# Side-chain changes in a minibinder against endoribonuclease YbeY

The binding site on endoribonuclease YbeY from Bacillota mixes acidic side chains with exposed aromatic and aliphatic ones, spread over strands, helices and loops. A binder must cover the nonpolar patches without leaving the neighboring carboxylates stripped of water and short of partners.

Target sequence: MELYINNEQTKFDAAGLEALVNQVVETGLGVLQISGPVEVSVTFVDNDTIRDLNRDYRGIDEATDVLSFALEEGEEFFQPEGAPRVLGDIVISLERAYEQSAEYNHSFEREVGYLTAHGLLHLLGYDHETDQEKQEMRVLEERIMAELNLTRD

Starting minibinder, 90 residues: SFLFQSNNAWVRLIMLELLHDLYQFRREYPDPHGLLEKFEEAAARMREKVEERAAGLSEELREQARRLAEERLEEAERQVRRWQEEAEAQ

A model of the two together, with the target as the first chain:
Amino acid sequence: MELYINNEQTKFDAAGLEALVNQVVETGLGVLQISGPVEVSVTFVDNDTIRDLNRDYRGIDEATDVLSFALEEGEEFFQPEGAPRVLGDIVISLERAYEQSAEYNHSFEREVGYLTAHGLLHLLGYDHETDQEKQEMRVLEERIMAELNLTRD
Amino acid sequence: SFLFQSNNAWVRLIMLELLHDLYQFRREYPDPHGLLEKFEEAAARMREKVEERAAGLSEELREQARRLAEERLEEAERQVRRWQEEAEAQ
Repeated sequence: MELYINNEQTKFDAAGLEALVNQVVETGLGVLQISGPVEVSVTFVDNDTIRDLNRDYRGIDEATDVLSFALEEGEEFFQPEGAPRVLGDIVISLERAYEQSAEYNHSFEREVGYLTAHGLLHLLGYDHETDQEKQEMRVLEERIMAELNLTRD
Repeated sequence: SFLFQSNNAWVRLIMLELLHDLYQFRREYPDPHGLLEKFEEAAARMREKVEERAAGLSEELREQARRLAEERLEEAERQVRRWQEEAEAQ
């Protein structure tokens, strides 16, 4: 596993979050039974930046808590043979995560961990458009968080 | 991976978008005969899109995006050329 973590915001102290994100992604790949070399990126931004990204790439001019930019299955046709499987980029607004942690009375770390797990599932093709999809994602997210003792509630 | 050689989120997202566009090209044109000419046209549009996406970035980041995009497109061209040559040899 190659995990790239980039901090592109200055409003919140990101100390300790890199280790947390690394644990969540590693655990999540294990839960999802993803084997072999993979590459994934996680990027910390603020509300203004994620709003701009959401507008430019999704057509929605609103801040959100997490965006996932997947490299879909089959897109490796243009990857060199033997290269790691690129999953994509997870972009997290630490500003929105902080707001949500306060609203839900959770630790900031638990909220960042949850958003990382949620974003990873989206990179792997999970969705939450139907009730069955929502339930499947929730079960997987809860398993990941439980293995790390970071349960949401 | 040379794909994630930038520490800048915008540049990486431009590169991820480029990979998606390359995949969509391959889906639209699965027949490798005459593929290189079609690829050259698509690549020109992909270069324009990279420039548009990078327009709000610093000059250094725009140059980085351009350089990485050219490297990836050159690799994709080599793959397309190989597929076309293999098909024509049958």

All structures and effects described here came from computation, and none was measured experimentally. In the starting model, the binder met the target mainly through its N-terminal loop and helices 1 and 3. Each trial was made on the best design so far and compared with it, and changes were carried forward only where stated.

## Trial 1: L22P

The L22P variant was expected to bind more weakly than the starting design. Binder Leu22, in helix 1, had rested against target Phe78, and the variant could not be placed reliably. Proline lacks the amide hydrogen that a helix needs, so it may have distorted the helix as well as removing a nonpolar contact.

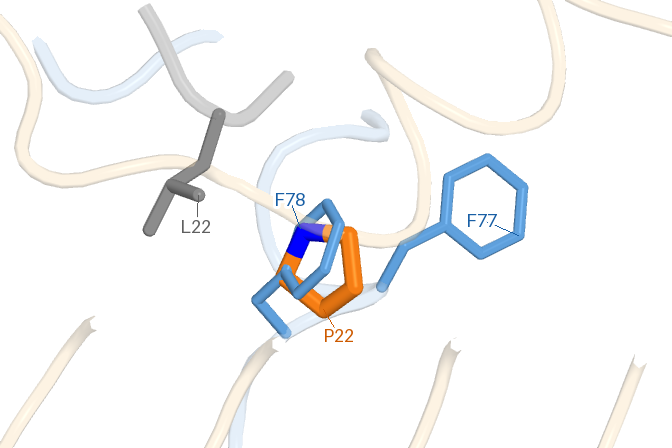
L22P laid onto the earlier pose, with the old side chain in gray, the new one in orange, and target Phe77 and Phe78 in blue. These views use one predicted model apiece and draw its polar contacts as dashes; a bond that most other predictions lack is treated as absent in the text.

## Trial 2: R53I

R53I was predicted to weaken binding. Binder Arg53, in helix 2, had only grazed target Asp56 and Tyr57, yet the variant had no dependable binding mode. Such light contacts did not explain the result, although a lost attraction to the acidic surface may have contributed.

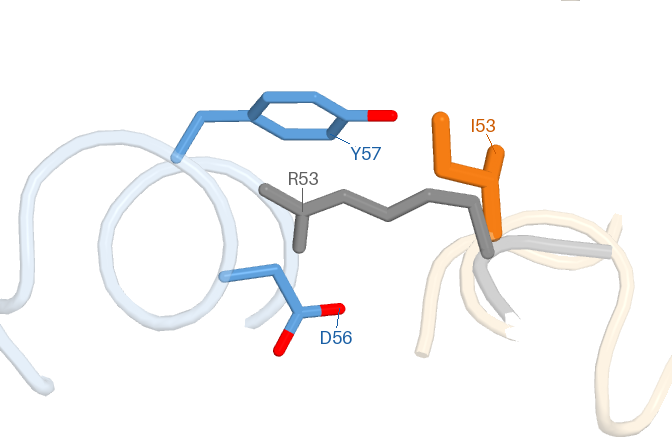
R53I laid onto the earlier pose, beside target Asp56 and Tyr57.

## Trial 3: L22H

With L22H applied, predicted binding was reduced. Histidine replaced the binder leucine that lay against target Phe78, and the position of the binder became uncertain. As histidine leaves the backbone amide intact, this result suggested that the nonpolar side chain itself mattered.

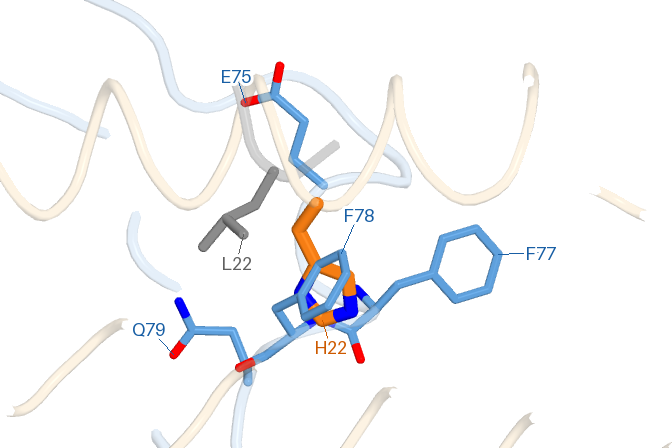
L22H laid onto the earlier pose, near target Glu75, Phe77, Phe78 and Gln79.

## Trial 4: F4A

F4A was modelled as a probable improvement and was carried forward. In the binder's N-terminal loop, Phe4 had lain against target Glu39, Ser41 and Val86, whereas Ala4 touched target Tyr4. Binder Leu3 gained packing against target Tyr4 and Glu39, plus a backbone hydrogen bond to Glu39. Removing the bulky ring apparently let the loop settle along the target's strands.

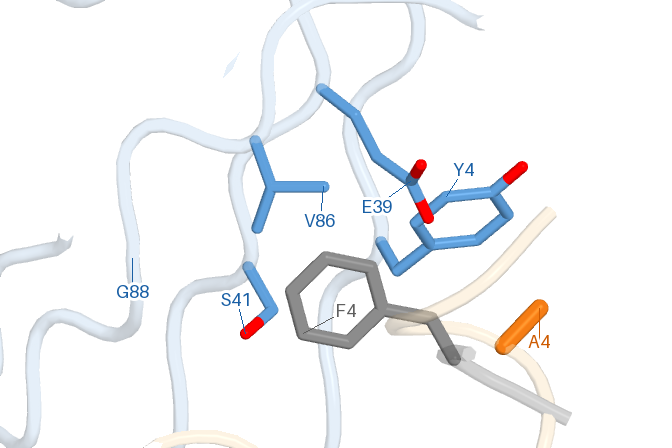
F4A with target Tyr4, Glu39, Ser41, Val86 and Gly88.

## Trial 5: F2Y and Q79I

The variant with F2Y and Q79I was expected to bind far more weakly than the best design so far. Binder Phe2 had touched target Val86 and made a backbone hydrogen bond to Glu39. Binder Gln79, in helix 3, had met target Phe78 and hydrogen-bonded to its backbone, a bond that an isoleucine side chain cannot form. No reliable complex emerged, and the effects of the two changes could not be separated.

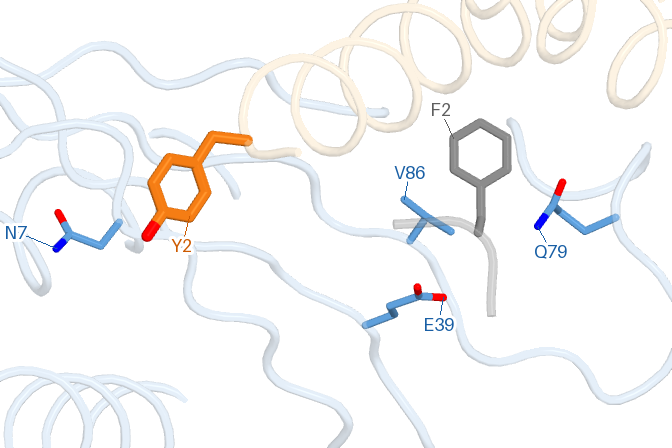
F2Y laid onto the earlier pose, near target Asn7, Glu39, Gln79 and Val86.

## Trial 6: R53D

R53D greatly weakened predicted binding. Binder Arg53 by now lay against target Tyr57 and hydrogen-bonded to the backbone of Asp56, whereas the variant could not be positioned with confidence. Aspartate cannot donate that bond and was probably repelled by Asp56.

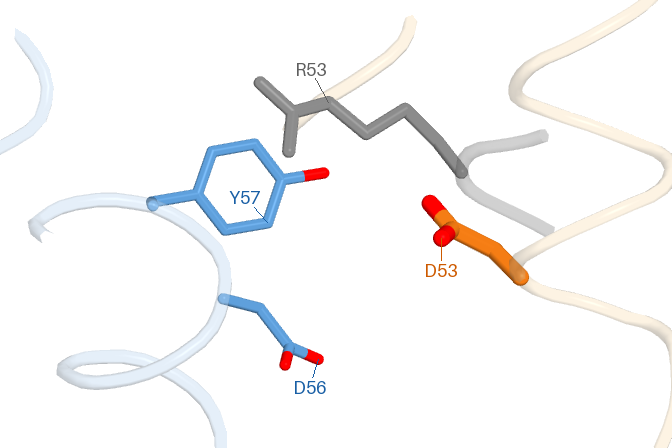
R53D laid onto the earlier pose, beside target Asp56 and Tyr57.

## Trial 7: R12E

With R12E applied, computed binding was sharply reduced. Binder Arg12, in helix 1, had formed salt bridges with target Glu8 and Asp89, hydrogen-bonded to Thr43 and touched Asn6. The variant had no well-defined placement, plausibly because it brought a negative charge between two carboxylates.

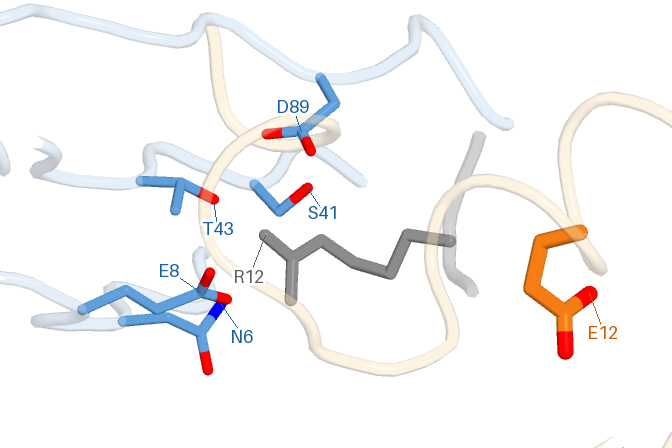
R12E laid onto the earlier pose, among target Asn6, Glu8, Ser41, Thr43 and Asp89.

## Trial 8: A9K and H20Y

Together, A9K and H20Y were modelled as a probable large impairment. In helix 1, binder Ala9 had made a backbone hydrogen bond to target Glu8, and binder His20 had touched and hydrogen-bonded to target Glu75. The new complex was too uncertain to interpret. Either larger side chain could have crowded the interface.

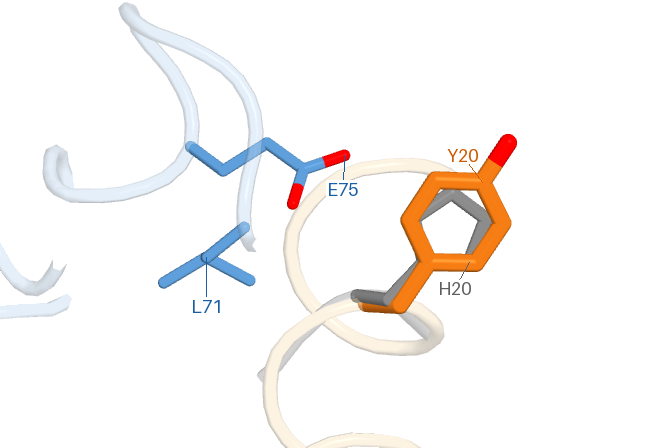
H20Y laid onto the earlier pose, near target Leu71 and Glu75.

## Trial 9: R12Q

The R12Q variant was expected to bind far more weakly than the best design so far. Glutamine can donate hydrogen bonds but could not replace the salt bridges from binder Arg12 to target Glu8 and Asp89, and no trustworthy arrangement was found. Merely avoiding a negative charge here seemed insufficient.

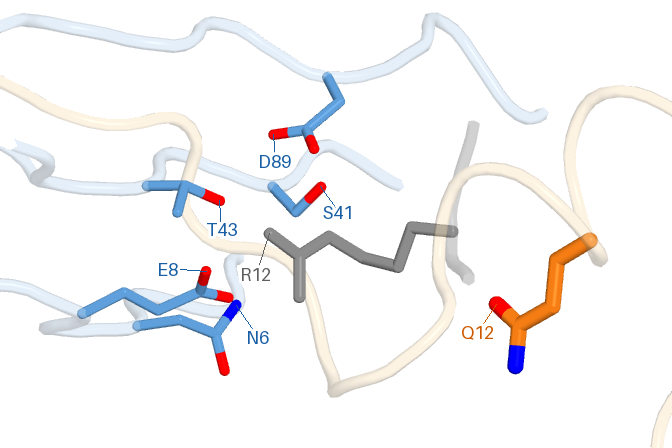
R12Q laid onto the earlier pose, among target Asn6, Glu8, Ser41, Thr43 and Asp89.

## Trial 10: R12N

R12N was predicted to weaken binding severely. Asparagine is neutral and shorter than glutamine, and the binding geometry was again unresolved. Taken together, the replacements of binder Arg12 suggested that target Glu8 and Asp89 called for a positive charge on a long side chain.

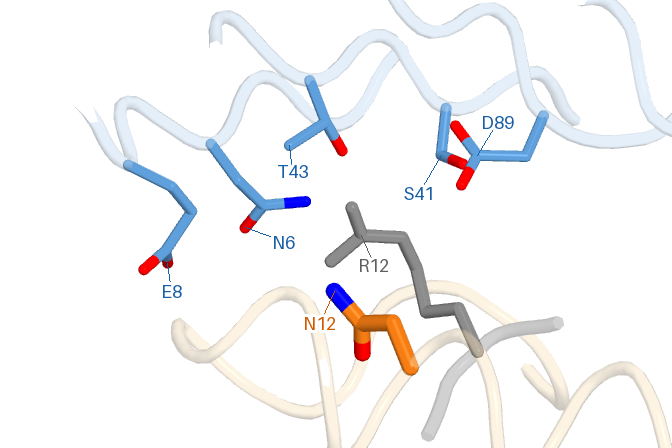
R12N with target Asn6, Glu8, Ser41, Thr43 and Asp89.

## Trial 11: W10R and W83L

With W10R and W83L applied, predicted binding was enhanced, and both were kept. In helix 1, binder Trp10 had covered target Asp52 and Leu53. Arg10 retained the Leu53 contact and added a salt bridge to target Asp56, although it came close to the like charge of target Arg55.

In helix 3, binder Trp83 had leaned on target Phe77 and Phe78, while Leu83 made no persistent contact in this model. Binder Arg12 also lost touch with target Asn6. The new salt bridge may have outweighed these losses, but neither change was tested alone.

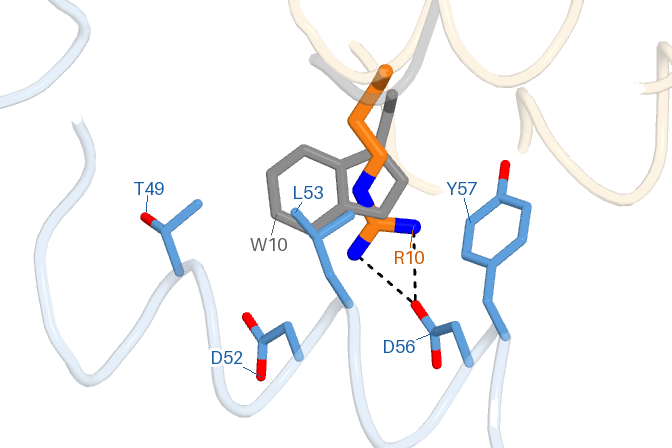
W10R with target Thr49, Asp52, Leu53, Asp56 and Tyr57.

## Trial 12: A9V

A9V was computed to be a probable large improvement and was carried forward. Binder Val9 preserved the backbone hydrogen bond to target Glu8 and added packing against Glu8 and Thr43, while binder Arg12 regained target Asn6. The small branched side chain presumably filled space that alanine had left open. This apparently outweighed the contacts lost between binder Arg26, Arg72 and Gln79 and the target segment from Phe77 to Gln79.

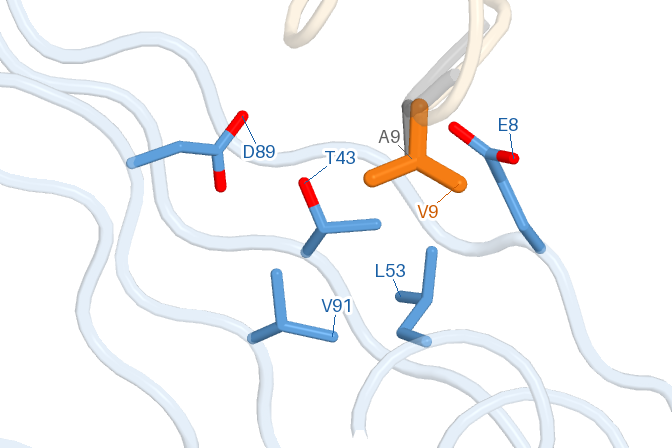
A9V with target Glu8, Thr43, Leu53, Asp89 and Val91.

## Trial 13: F2A

The F2A variant was expected to bind more weakly than the best design so far. Binder Ala2 kept neither the contact with target Val86 nor the backbone hydrogen bond to Glu39, and binder Leu3 lost its hold on target Tyr4 and Glu39. The phenyl ring probably anchored the loop, and new contacts from binder Leu13 and Arg26 did not compensate.

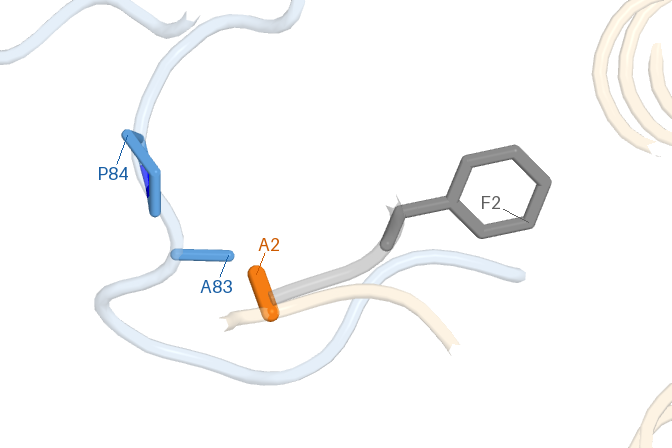
F2A with the old binder laid onto the new pose, near target Ala83 and Pro84.

## Trial 14: L19W

L19W greatly weakened modelled binding. Binder Leu19, in helix 1, had sat against target Leu71 and Gln79, and tryptophan exchanged the latter for Glu76. Binder Arg12, Leu16 and Tyr23 lost contact with target Asn6, Gly88 and Leu71, respectively, although Tyr23 gained Glu72. The large indole may have disturbed the seating of the helix.

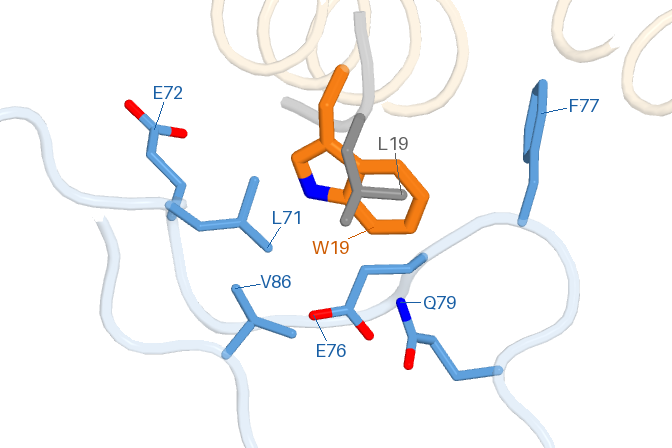
L19W with target Leu71, Glu72, Glu76, Phe77, Gln79 and Val86.

## Trial 15: L19N

With L19N applied, predicted binding was greatly reduced. Binder Asn19 still touched target Leu71 but no longer reached target Gln79. That difference alone hardly explained so large an effect, which may have reflected the cost of burying a polar amide against a nonpolar side chain.

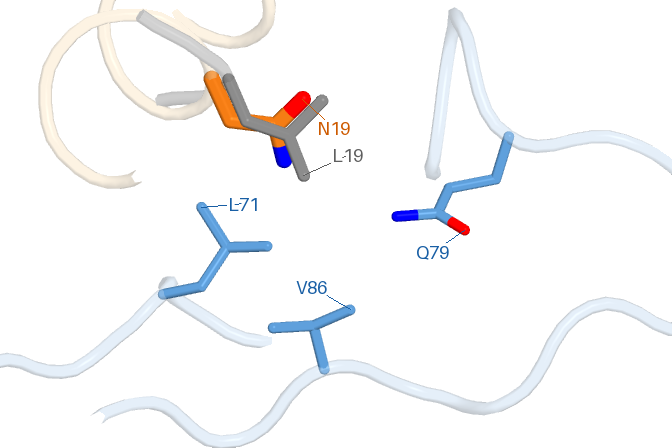
L19N with target Leu71, Gln79 and Val86.

## Trial 16: F2Y and R72M

F2Y with R72M was modelled as a probable impairment. Binder Tyr2 left target Glu39 and Val86 and only brushed target Phe78 and Gln79, while binder Leu3 lost target Tyr4 and Glu39. In helix 3, binder Arg72 had touched target Phe78 and hydrogen-bonded to its backbone, but Met72 found no lasting partner. Either change could have been responsible, and gains at binder Leu16 and Arg26 did not offset the losses.

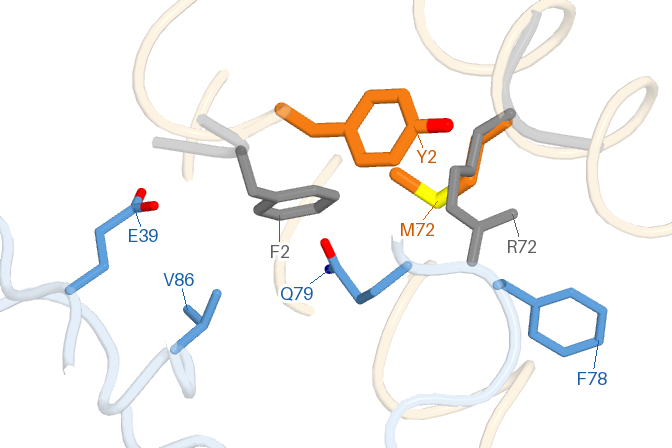
F2Y and R72M with target Glu39, Phe78, Gln79 and Val86.

## Trial 17: R53Y

The R53Y variant was expected to bind more weakly than the best design so far. Binder Tyr53 still met target Tyr57 but lacked arginine's charge and its hydrogen bond to the Asp56 backbone, suggesting that packing alone was not enough. Helix 1 contacts also shifted, with gains at binder Val9 and His20 and losses at Leu13 and Tyr23.

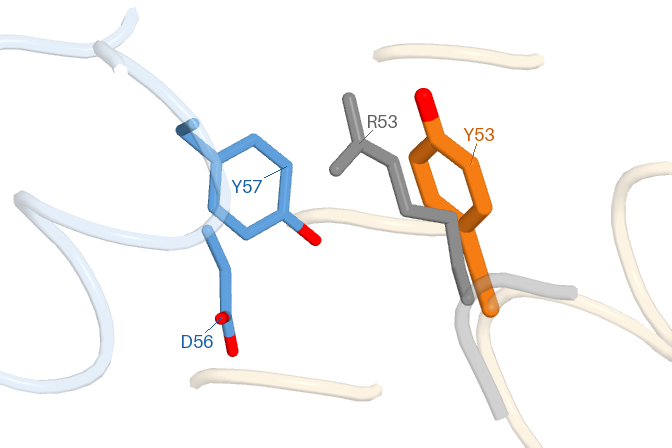
R53Y with target Asp56 and Tyr57.

## Trial 18: F2R and Q79Y

F2R and Q79Y together weakened predicted binding. Binder Arg2 only skimmed target Glu39, Phe78 and Pro84, and binder Leu3 lost packing against target Tyr4, Val40 and Ser41. Binder Tyr79 stayed against target Phe77 and Phe78 without glutamine's hydrogen bond to the Phe77 backbone, while binder Leu22 and Arg26 gained contact with Phe77. The loosened loop resembled that seen with F2A, though neither change was isolated here.

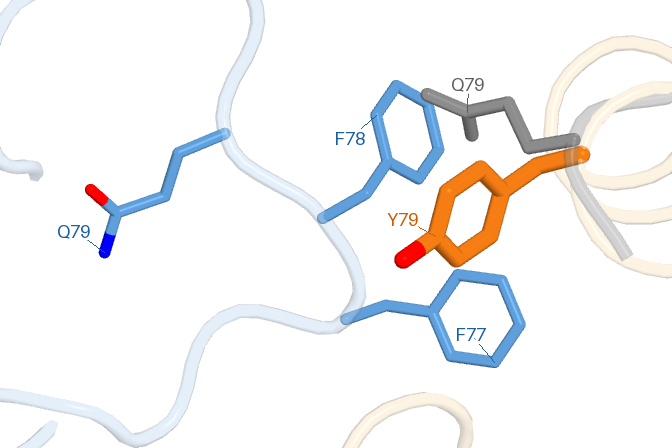
Q79Y with target Phe77, Phe78 and Gln79.

## The best design

The design from trial 12, carrying F4A, A9V, W10R and W83L, ranked highest in the series. It was predicted to bind far better than the starting design, and its interface was modelled with confidence.

Final sequence: SFLAQSNNVRVRLIMLELLHDLYQFRREYPDPHGLLEKFEEAAARMREKVEERAAGLSEELREQARRLAEERLEEAERQVRRLQEEAEAQ

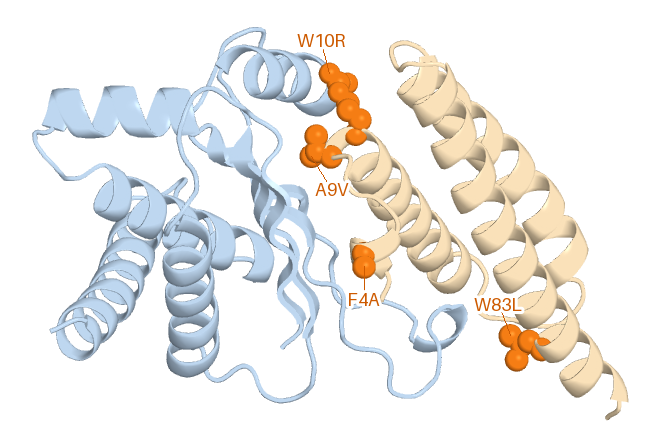
The whole final complex, with the target in pale blue, the binder in pale orange and the side chains that differ from the start as orange spheres.

## What this target wants from a binder

The predictions favored arginine opposite the target's acidic groups. Binder Arg12 bridged target Glu8 and Asp89, binder Arg53 met the backbone of target Asp56, and every replacement tried at either position fared worse. Binder Arg10 also paired with Asp56, though it was favored only in combination with W83L.

At the nonpolar contacts, the predictions favored moderately sized side chains: valine at binder position 9 against target Glu8 and Thr43, leucine at 19 against target Leu71, and leucine at 22 against target Phe78. Helix 3 further enclosed Phe78 with binder Arg72, Ala76, Gln79 and Val80. In the binder's N-terminal loop, the preferred arrangement was phenylalanine at position 2 and a small residue at 4, with Leu3 lying along the target's strands.

The predictions disfavored acidic or neutral replacements for binder Arg12 and Arg53, proline or histidine at 22, a bulky or polar residue at 19, and loss of the phenylalanine at 2.